The target is a Roadblock/LAMTOR2 domain-containing protein.

Target sequence: MSKVTVTRKKLEELLEDLEKRSDITASALVTRDGLVMASALPKDVDEDAISAMAGMMLGLGNRVGTVLKRGSVEQVIINGRDGFAILTDCGQAVLIALAPSEAKLGILLYEMKETANMVKNMFR

Starting nanobody, numbered sequentially along the chain: QVQLVESGGGLVQAGGSLRLSCAASGFTTSSFTAHWYRQAPGKEREWVAAIQSNGGNPHYADSVKGRFTISRDNAKNTVYLQMNSLKPEDTAVYYCNVLLIITVEVVAAYWGQGTQVTVSA

Structure prediction before any mutation:
Amino acid sequence: MSKVTVTRKKLEELLEDLEKRSDITASALVTRDGLVMASALPKDVDEDAISAMAGMMLGLGNRVGTVLKRGSVEQVIINGRDGFAILTDCGQAVLIALAPSEAKLGILLYEMKETANMVKNMFR
Amino acid sequence: QVQLVESGGGLVQAGGSLRLSCAASGFTTSSFTAHWYRQAPGKEREWVAAIQSNGGNPHYADSVKGRFTISRDNAKNTVYLQMNSLKPEDTAVYYCNVLLIITVEVVAAYWGQGTQVTVSA
Repeated sequence: MSKVTVTRKKLEELLEDLEKRSDITASALVTRDGLVMASALPKDVDEDAISAMAGMMLGLGNRVGTVLKRGSVEQVIINGRDGFAILTDCGQAVLIALAPSEAKLGILLYEMKETANMVKNMFR
Repeated sequence: QVQLVESGGGLVQAGGSLRLSCAASGFTTSSFTAHWYRQAPGKEREWVAAIQSNGGNPHYADSVKGRFTISRDNAKNTVYLQMNSLKPEDTAVYYCNVLLIITVEVVAAYWGQGTQVTVSA
């Protein structure tokens, strides 16, 4: 049996780097069971609520993807009137990001996938 | 002390079935998502299946969908992988994996030692 540990500070640095290189304005990493691993979300966002829902949303996305024969979910995109919220599968975790309406979605999705791969590698 | 112990591997002919178990002990909580990964010789470790702490949201890699079923029994703190219609391509060491927040400052991934599954043509 092996154990791989990652500090919250290291995860927060990863989120800060994502925000610096993209139009993402806020982000968080949560477990699939809804516990916060690291957060840079606005203080007025209920972190526990979104954390609990993130795993459920990816779970539903997997079911929809299976029914529609699109494969396993990689990302769920909420295109709201005030901007994007994007959930990205990071294996053991879920990456949540917020971006403004004017952000270029393709670039956001690419950057989040790159960050998700970094997270996966940290826990290998 | 925390331990993950996989069992149930073995040699089986193509088309056969095996049931893997991952016994989790020493955890202070059952609030963790459990994963199965596998690694064939000379290849990178690949994700196979996951299940949430309450048994919810079982999901699978495309290569095993319809053939494998993940489940868990929280009273026994054990996670299972039922593998049916096995193919030679399923030959690998299978690992149980858990991600846990162990302190406010530390997140840990726990990996078992693995159990060998060999599927002969």

All the structures and outcomes described here are computed predictions, not experimental measurements.

The first design mutates two CDR3 residues of the nanobody, and following L99T and A109F it is predicted to bind far less tightly. In the parent, L99 rests against target M37, Q92 and F123, while A109 pairs its backbone with target V4 and also meets F123. The mutant has no reliable pose. Threonine may underfill one spot or phenylalanine crowd the other, but we cannot separate the two.

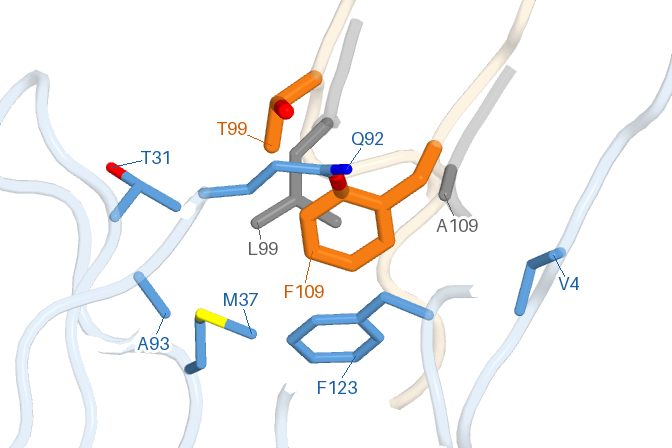
L99T and A109F near target V4, M37, Q92 and F123, with old side chains gray, new ones orange and target residues blue. Here and below, any dashes link polar atoms that lie close in one sampled model; the discussion ignores those that don't recur across predictions.

Combining S53Y in CDR2 with E105H in CDR3 is predicted to reduce affinity sharply relative to the parent. S53 hydrogen-bonds to target D33 through both backbone and side chain, and E105 pairs with the backbone of target R8. The mutant cannot be placed with confidence. Tyrosine may be too long to replace serine, though either mutation could be responsible.

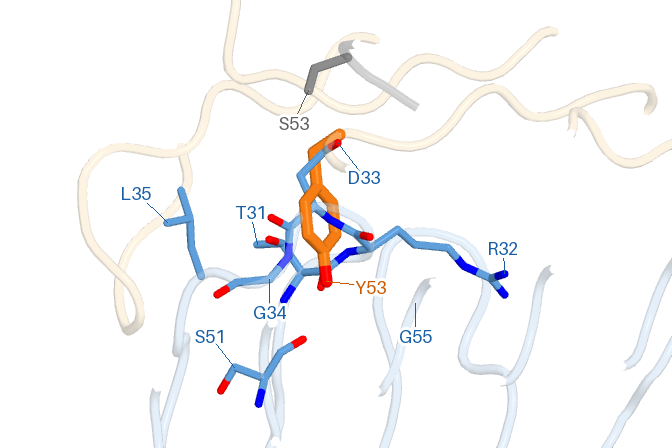
S53Y laid onto the parent's pose, near target R32, D33 and L35.

For H59T in CDR2 with L99R, the predicted outcome is a large loss of affinity. H59 hydrogen-bonds to target R32 and leans on N62, which threonine may not reach. Arginine at 99 would bring charge beside the nonpolar M37 and F123 of the target. With no dependable complex to inspect, both explanations remain guesses.

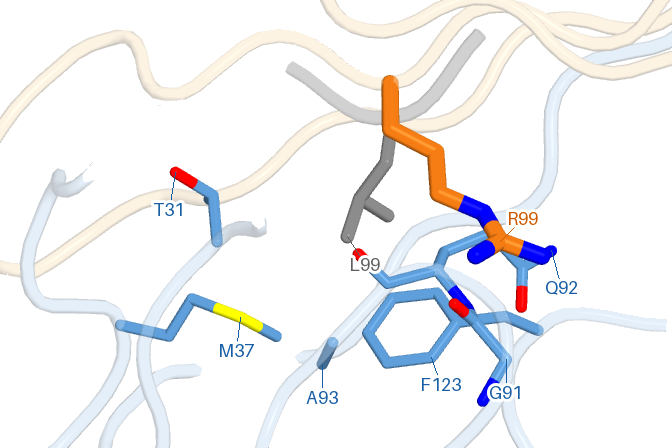
L99R laid onto the parent's pose, near target M37, Q92 and F123.

A108D, in CDR3, is computed to be highly unfavorable for binding. The alanine lies against target K3, so you might hope for a salt bridge, but no convincing pose emerges. Its neighbors 107 and 109 pair with the target backbone as a strand would, and aspartate, a poor strand former, may upset that arrangement.

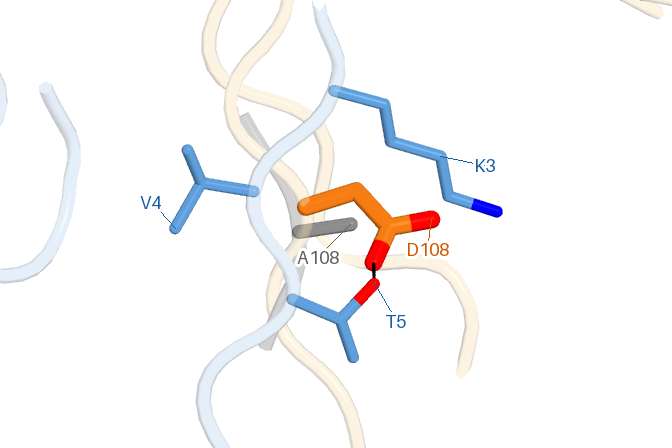
A108D beside target K3, V4 and T5.

There is reason to expect that T33I, in CDR1, makes binding much weaker. T33 sits against target R32 and hydrogen-bonds to D33 through backbone and side chain. Isoleucine keeps the branching but trades the hydroxyl for nonpolar bulk, and the binding mode becomes uncertain. The aspartate probably needs its polar partner.

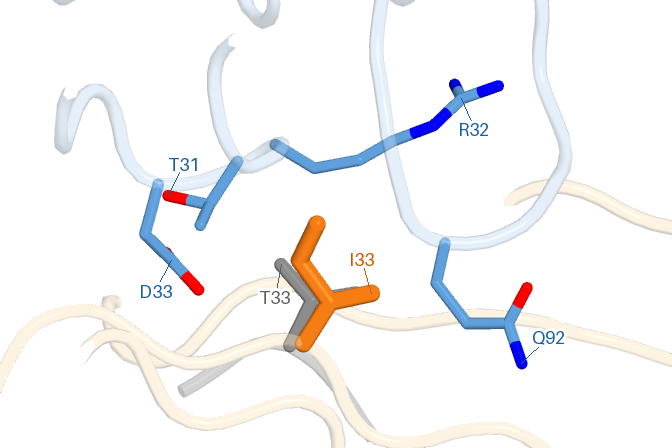
T33I laid onto the parent's pose, beside target R32 and D33.

Following S53P, the nanobody is expected to bind far less tightly. Proline has neither a hydroxyl nor a backbone NH to offer target D33, and it constrains the loop. No trustworthy pose results, and this time position 53 alone is responsible.

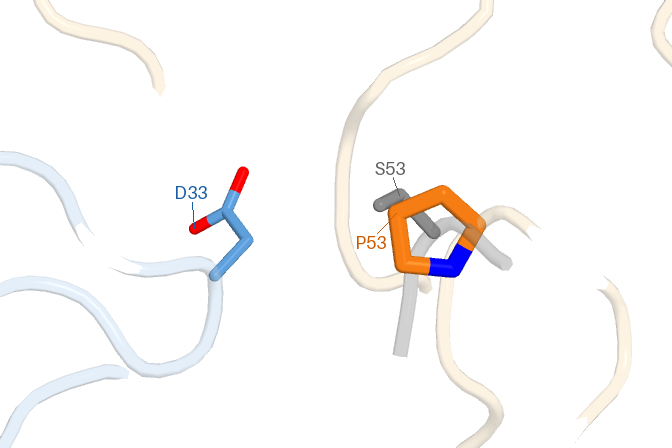
S53P beside target D33.

Compared with the parent, Y110D in CDR3 is predicted to reduce affinity greatly. The tyrosine lies against target M1 and K3, while the aspartate variant has no well-defined placement. A negative charge near the lysine apparently cannot replace a broad ring against these long side chains.

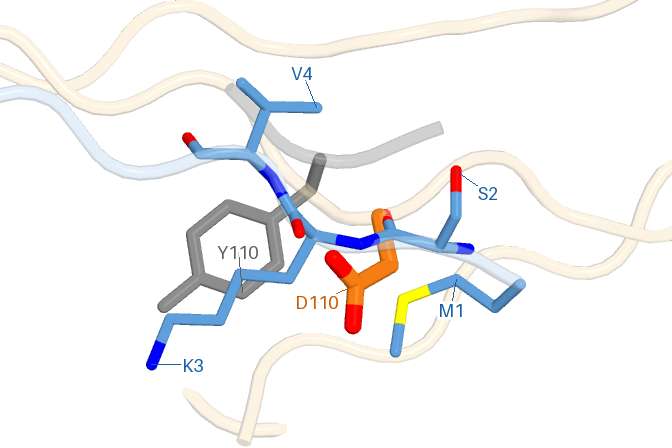
Y110D laid onto the parent's pose, near target M1 and K3.

For the CDR2 pair S53G and N57K, the prediction is a large loss of affinity. Glycine removes the hydroxyl that binds target D33, and lysine puts a long, charged chain where N57 nestles against G59 in a target helix. Either could do harm, and there is no credible pose to help us choose.

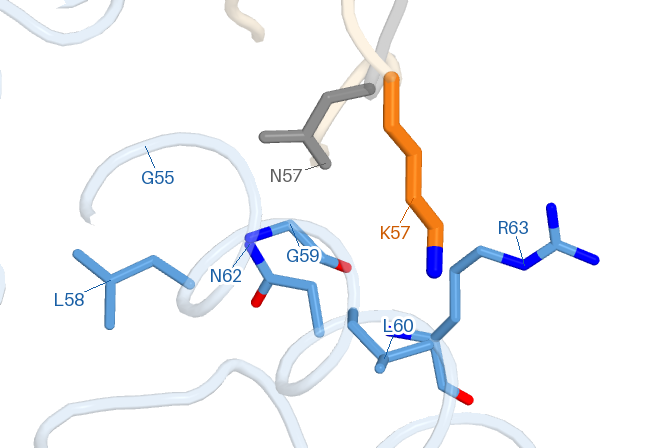
N57K laid onto the parent's pose, near target G59, N62 and R63.

H35N, in CDR1, is modelled as neutral for binding. Histidine rests on target Q92, whereas the smaller asparagine only grazes it, so this contact seems to contribute little. The starting nanobody remains the parent.

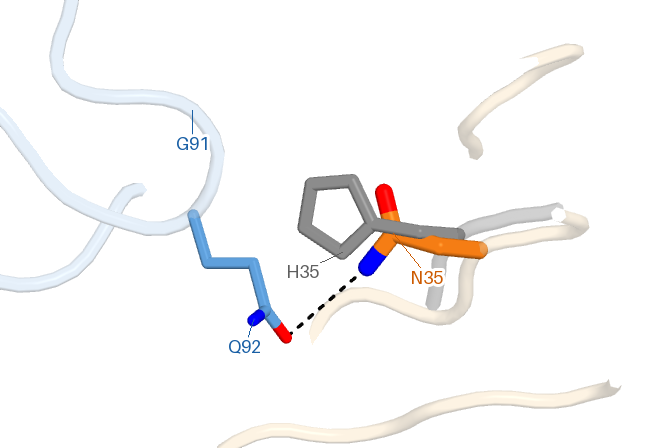
H35N near target G91 and Q92.

We can expect I102R, in CDR3, to make binding much weaker. I102 only brushes target K3, so its contacts do not explain why the mutant lacks a reliable pose. Repulsion from the lysine or an altered loop shape are possibilities.

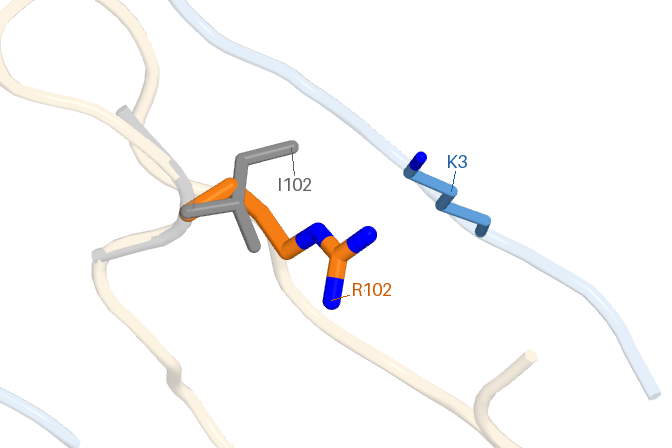
I102R near target K3.

Following V104Y in CDR3, the nanobody is predicted to bind more tightly. Valine offers target R8 only a backbone hydrogen bond. Tyrosine keeps that bond and adds packing against the arginine, plausibly because an aromatic ring suits its long chain and flat, cationic head. This design becomes the parent.

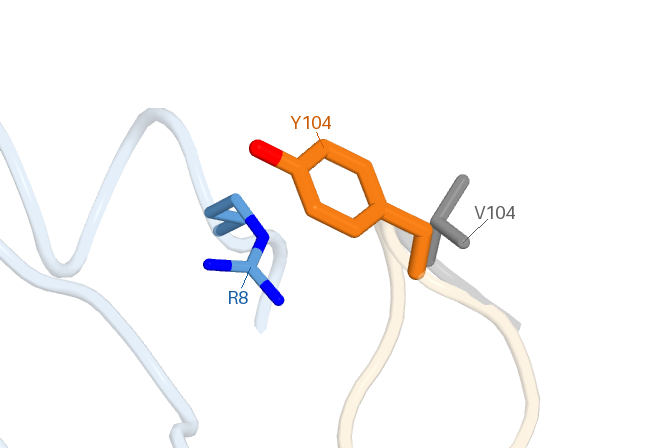
V104Y beside target R8.

Against this new parent, N54R in CDR2 is predicted to reduce affinity. Neither asparagine nor arginine makes a persistent contact with the target, so the interface offers no explanation. N54 stays.

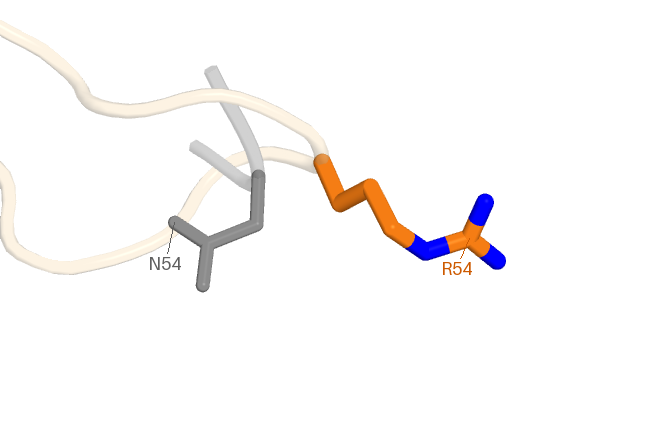
N54R, with no target residue close enough to be drawn.

For F32Y in CDR1, the predicted outcome is essentially unchanged affinity. Both rings just skim target D33, and the added hydroxyl gains no hydrogen bond to it. The mutation is not carried forward.

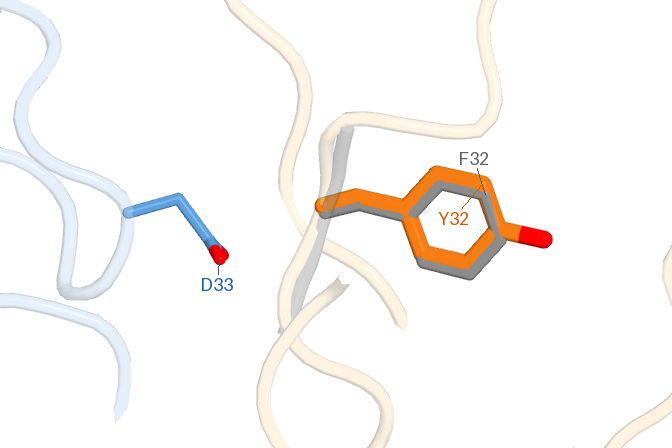
F32Y near target D33.

Together, the CDR3 mutations V107F and A109I are computed to be favorable for binding. Both positions keep their backbone pairing, with target V6 and V4 respectively. Where V107 meets target M37 and F123, F107 leaves F123 and spreads across T7, R8, L11 and M37. I109 retains target F123 and also reaches Q92. Elsewhere, nanobody framework residue Y37 gains a hydrogen bond to target Q92, while I101 loses contact with target M37 and W111 loses its hydrogen bond to the backbone of target F123. Fuller hydrophobic packing probably outweighs those losses, although neither mutation can take the credit alone. Both join Y104 in the parent.

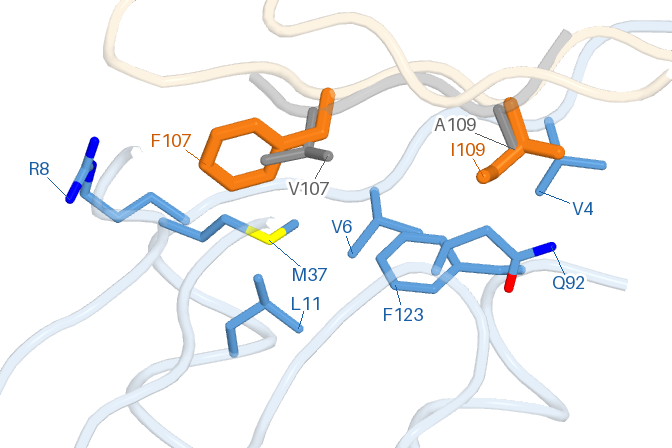
V107F and A109I among target V4, V6, R8, L11, M37, Q92 and F123.

There is reason to expect that I109F with Y110E makes binding much weaker. Locally things look reasonable: F109 keeps the isoleucine's contacts and adds packing on target V4, and E110 forms a salt bridge with target K3. But position 110 lets go of target M1, I101 of target T31, and F107 of target T7. The ring at 109 may shift the loop, or the missing tyrosine may matter most, as Y110D would suggest. The parent is retained.

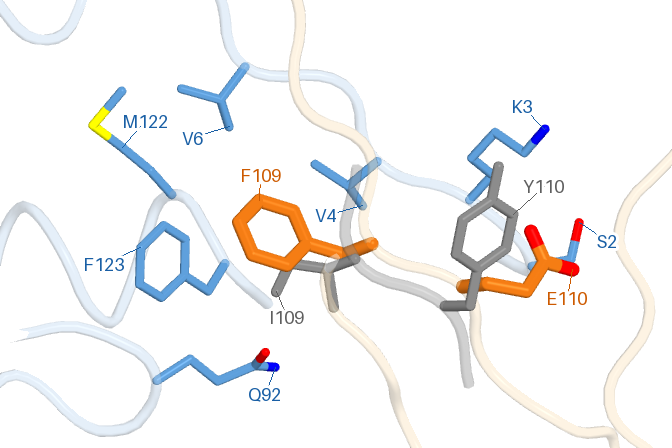
I109F and Y110E near target K3, V4, Q92 and F123.

Following Y104R, the nanobody is predicted to bind about as tightly as the parent. The packing and backbone hydrogen bond with target R8 give way to two positive charges close together, and V106 loses contact with target T5. The contacts do not explain this tolerance, which cautions against attributing the V104Y gain to aromatic packing. A side chain larger than valine may be enough. Y104 is kept.

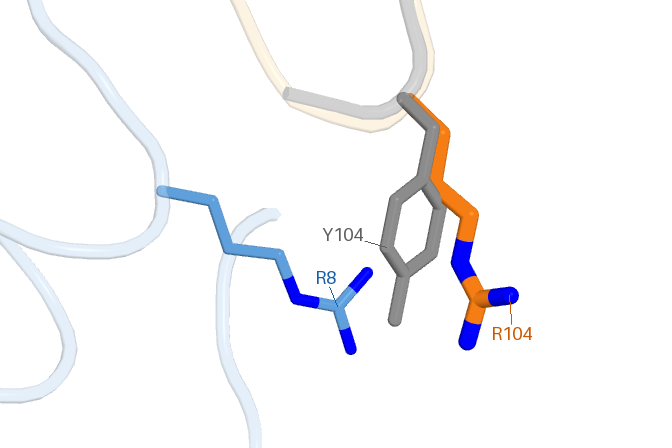
Y104R beside target R8.

The best design overall carries V104Y, V107F and A109I. It is predicted to bind far more tightly than the starting nanobody, with moderate confidence in the modelled interface.

Final sequence: QVQLVESGGGLVQAGGSLRLSCAASGFTTSSFTAHWYRQAPGKEREWVAAIQSNGGNPHYADSVKGRFTISRDNAKNTVYLQMNSLKPEDTAVYYCNVLLIITYEVFAIYWGQGTQVTVSA

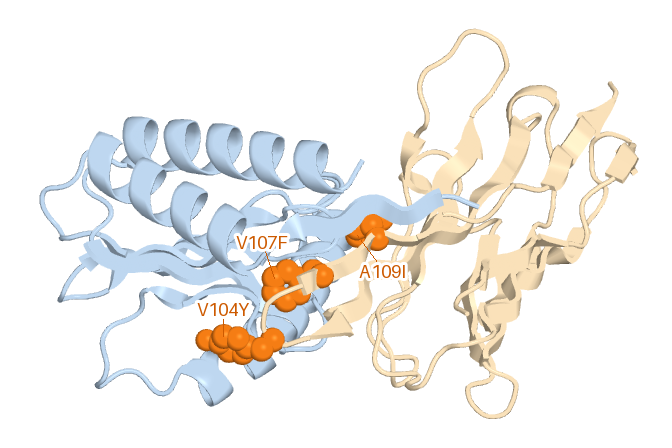
The final complex, with the target pale blue, the nanobody pale orange and the V104Y, V107F and A109I side chains as orange spheres.

For this target, the predictions favor a CDR3 that runs along the N-terminal strand, with nanobody residues 105, 107, 109 and framework 111 pairing backbone to backbone with target R8, V6, V4 and S2. They favor hydrophobic side chains over target L11, M37 and F123, supplied by L99 and the combination of F107 and I109. Position 104 does well with a large residue, tyrosine or arginine, while 108 and 110 are best left as alanine and tyrosine among the residues tried. On the polar side, they favor keeping the small hydroxyl-bearing T33 and S53 against target D33. Nanobody Y37 and N97 hydrogen-bond to target Q92, and Q52 to the backbone of target R32, though no mutation tests these.

The predictions argue against acidic residues at 108 or 110, however inviting target K3 looks, and against isoleucine at 33, proline at 53 and arginine at 54 or 102. Polar replacements for L99 and phenylalanine at 109 are also suspect, though they appear only in double mutants. F32Y and H35N are tolerated but bring no predicted gain.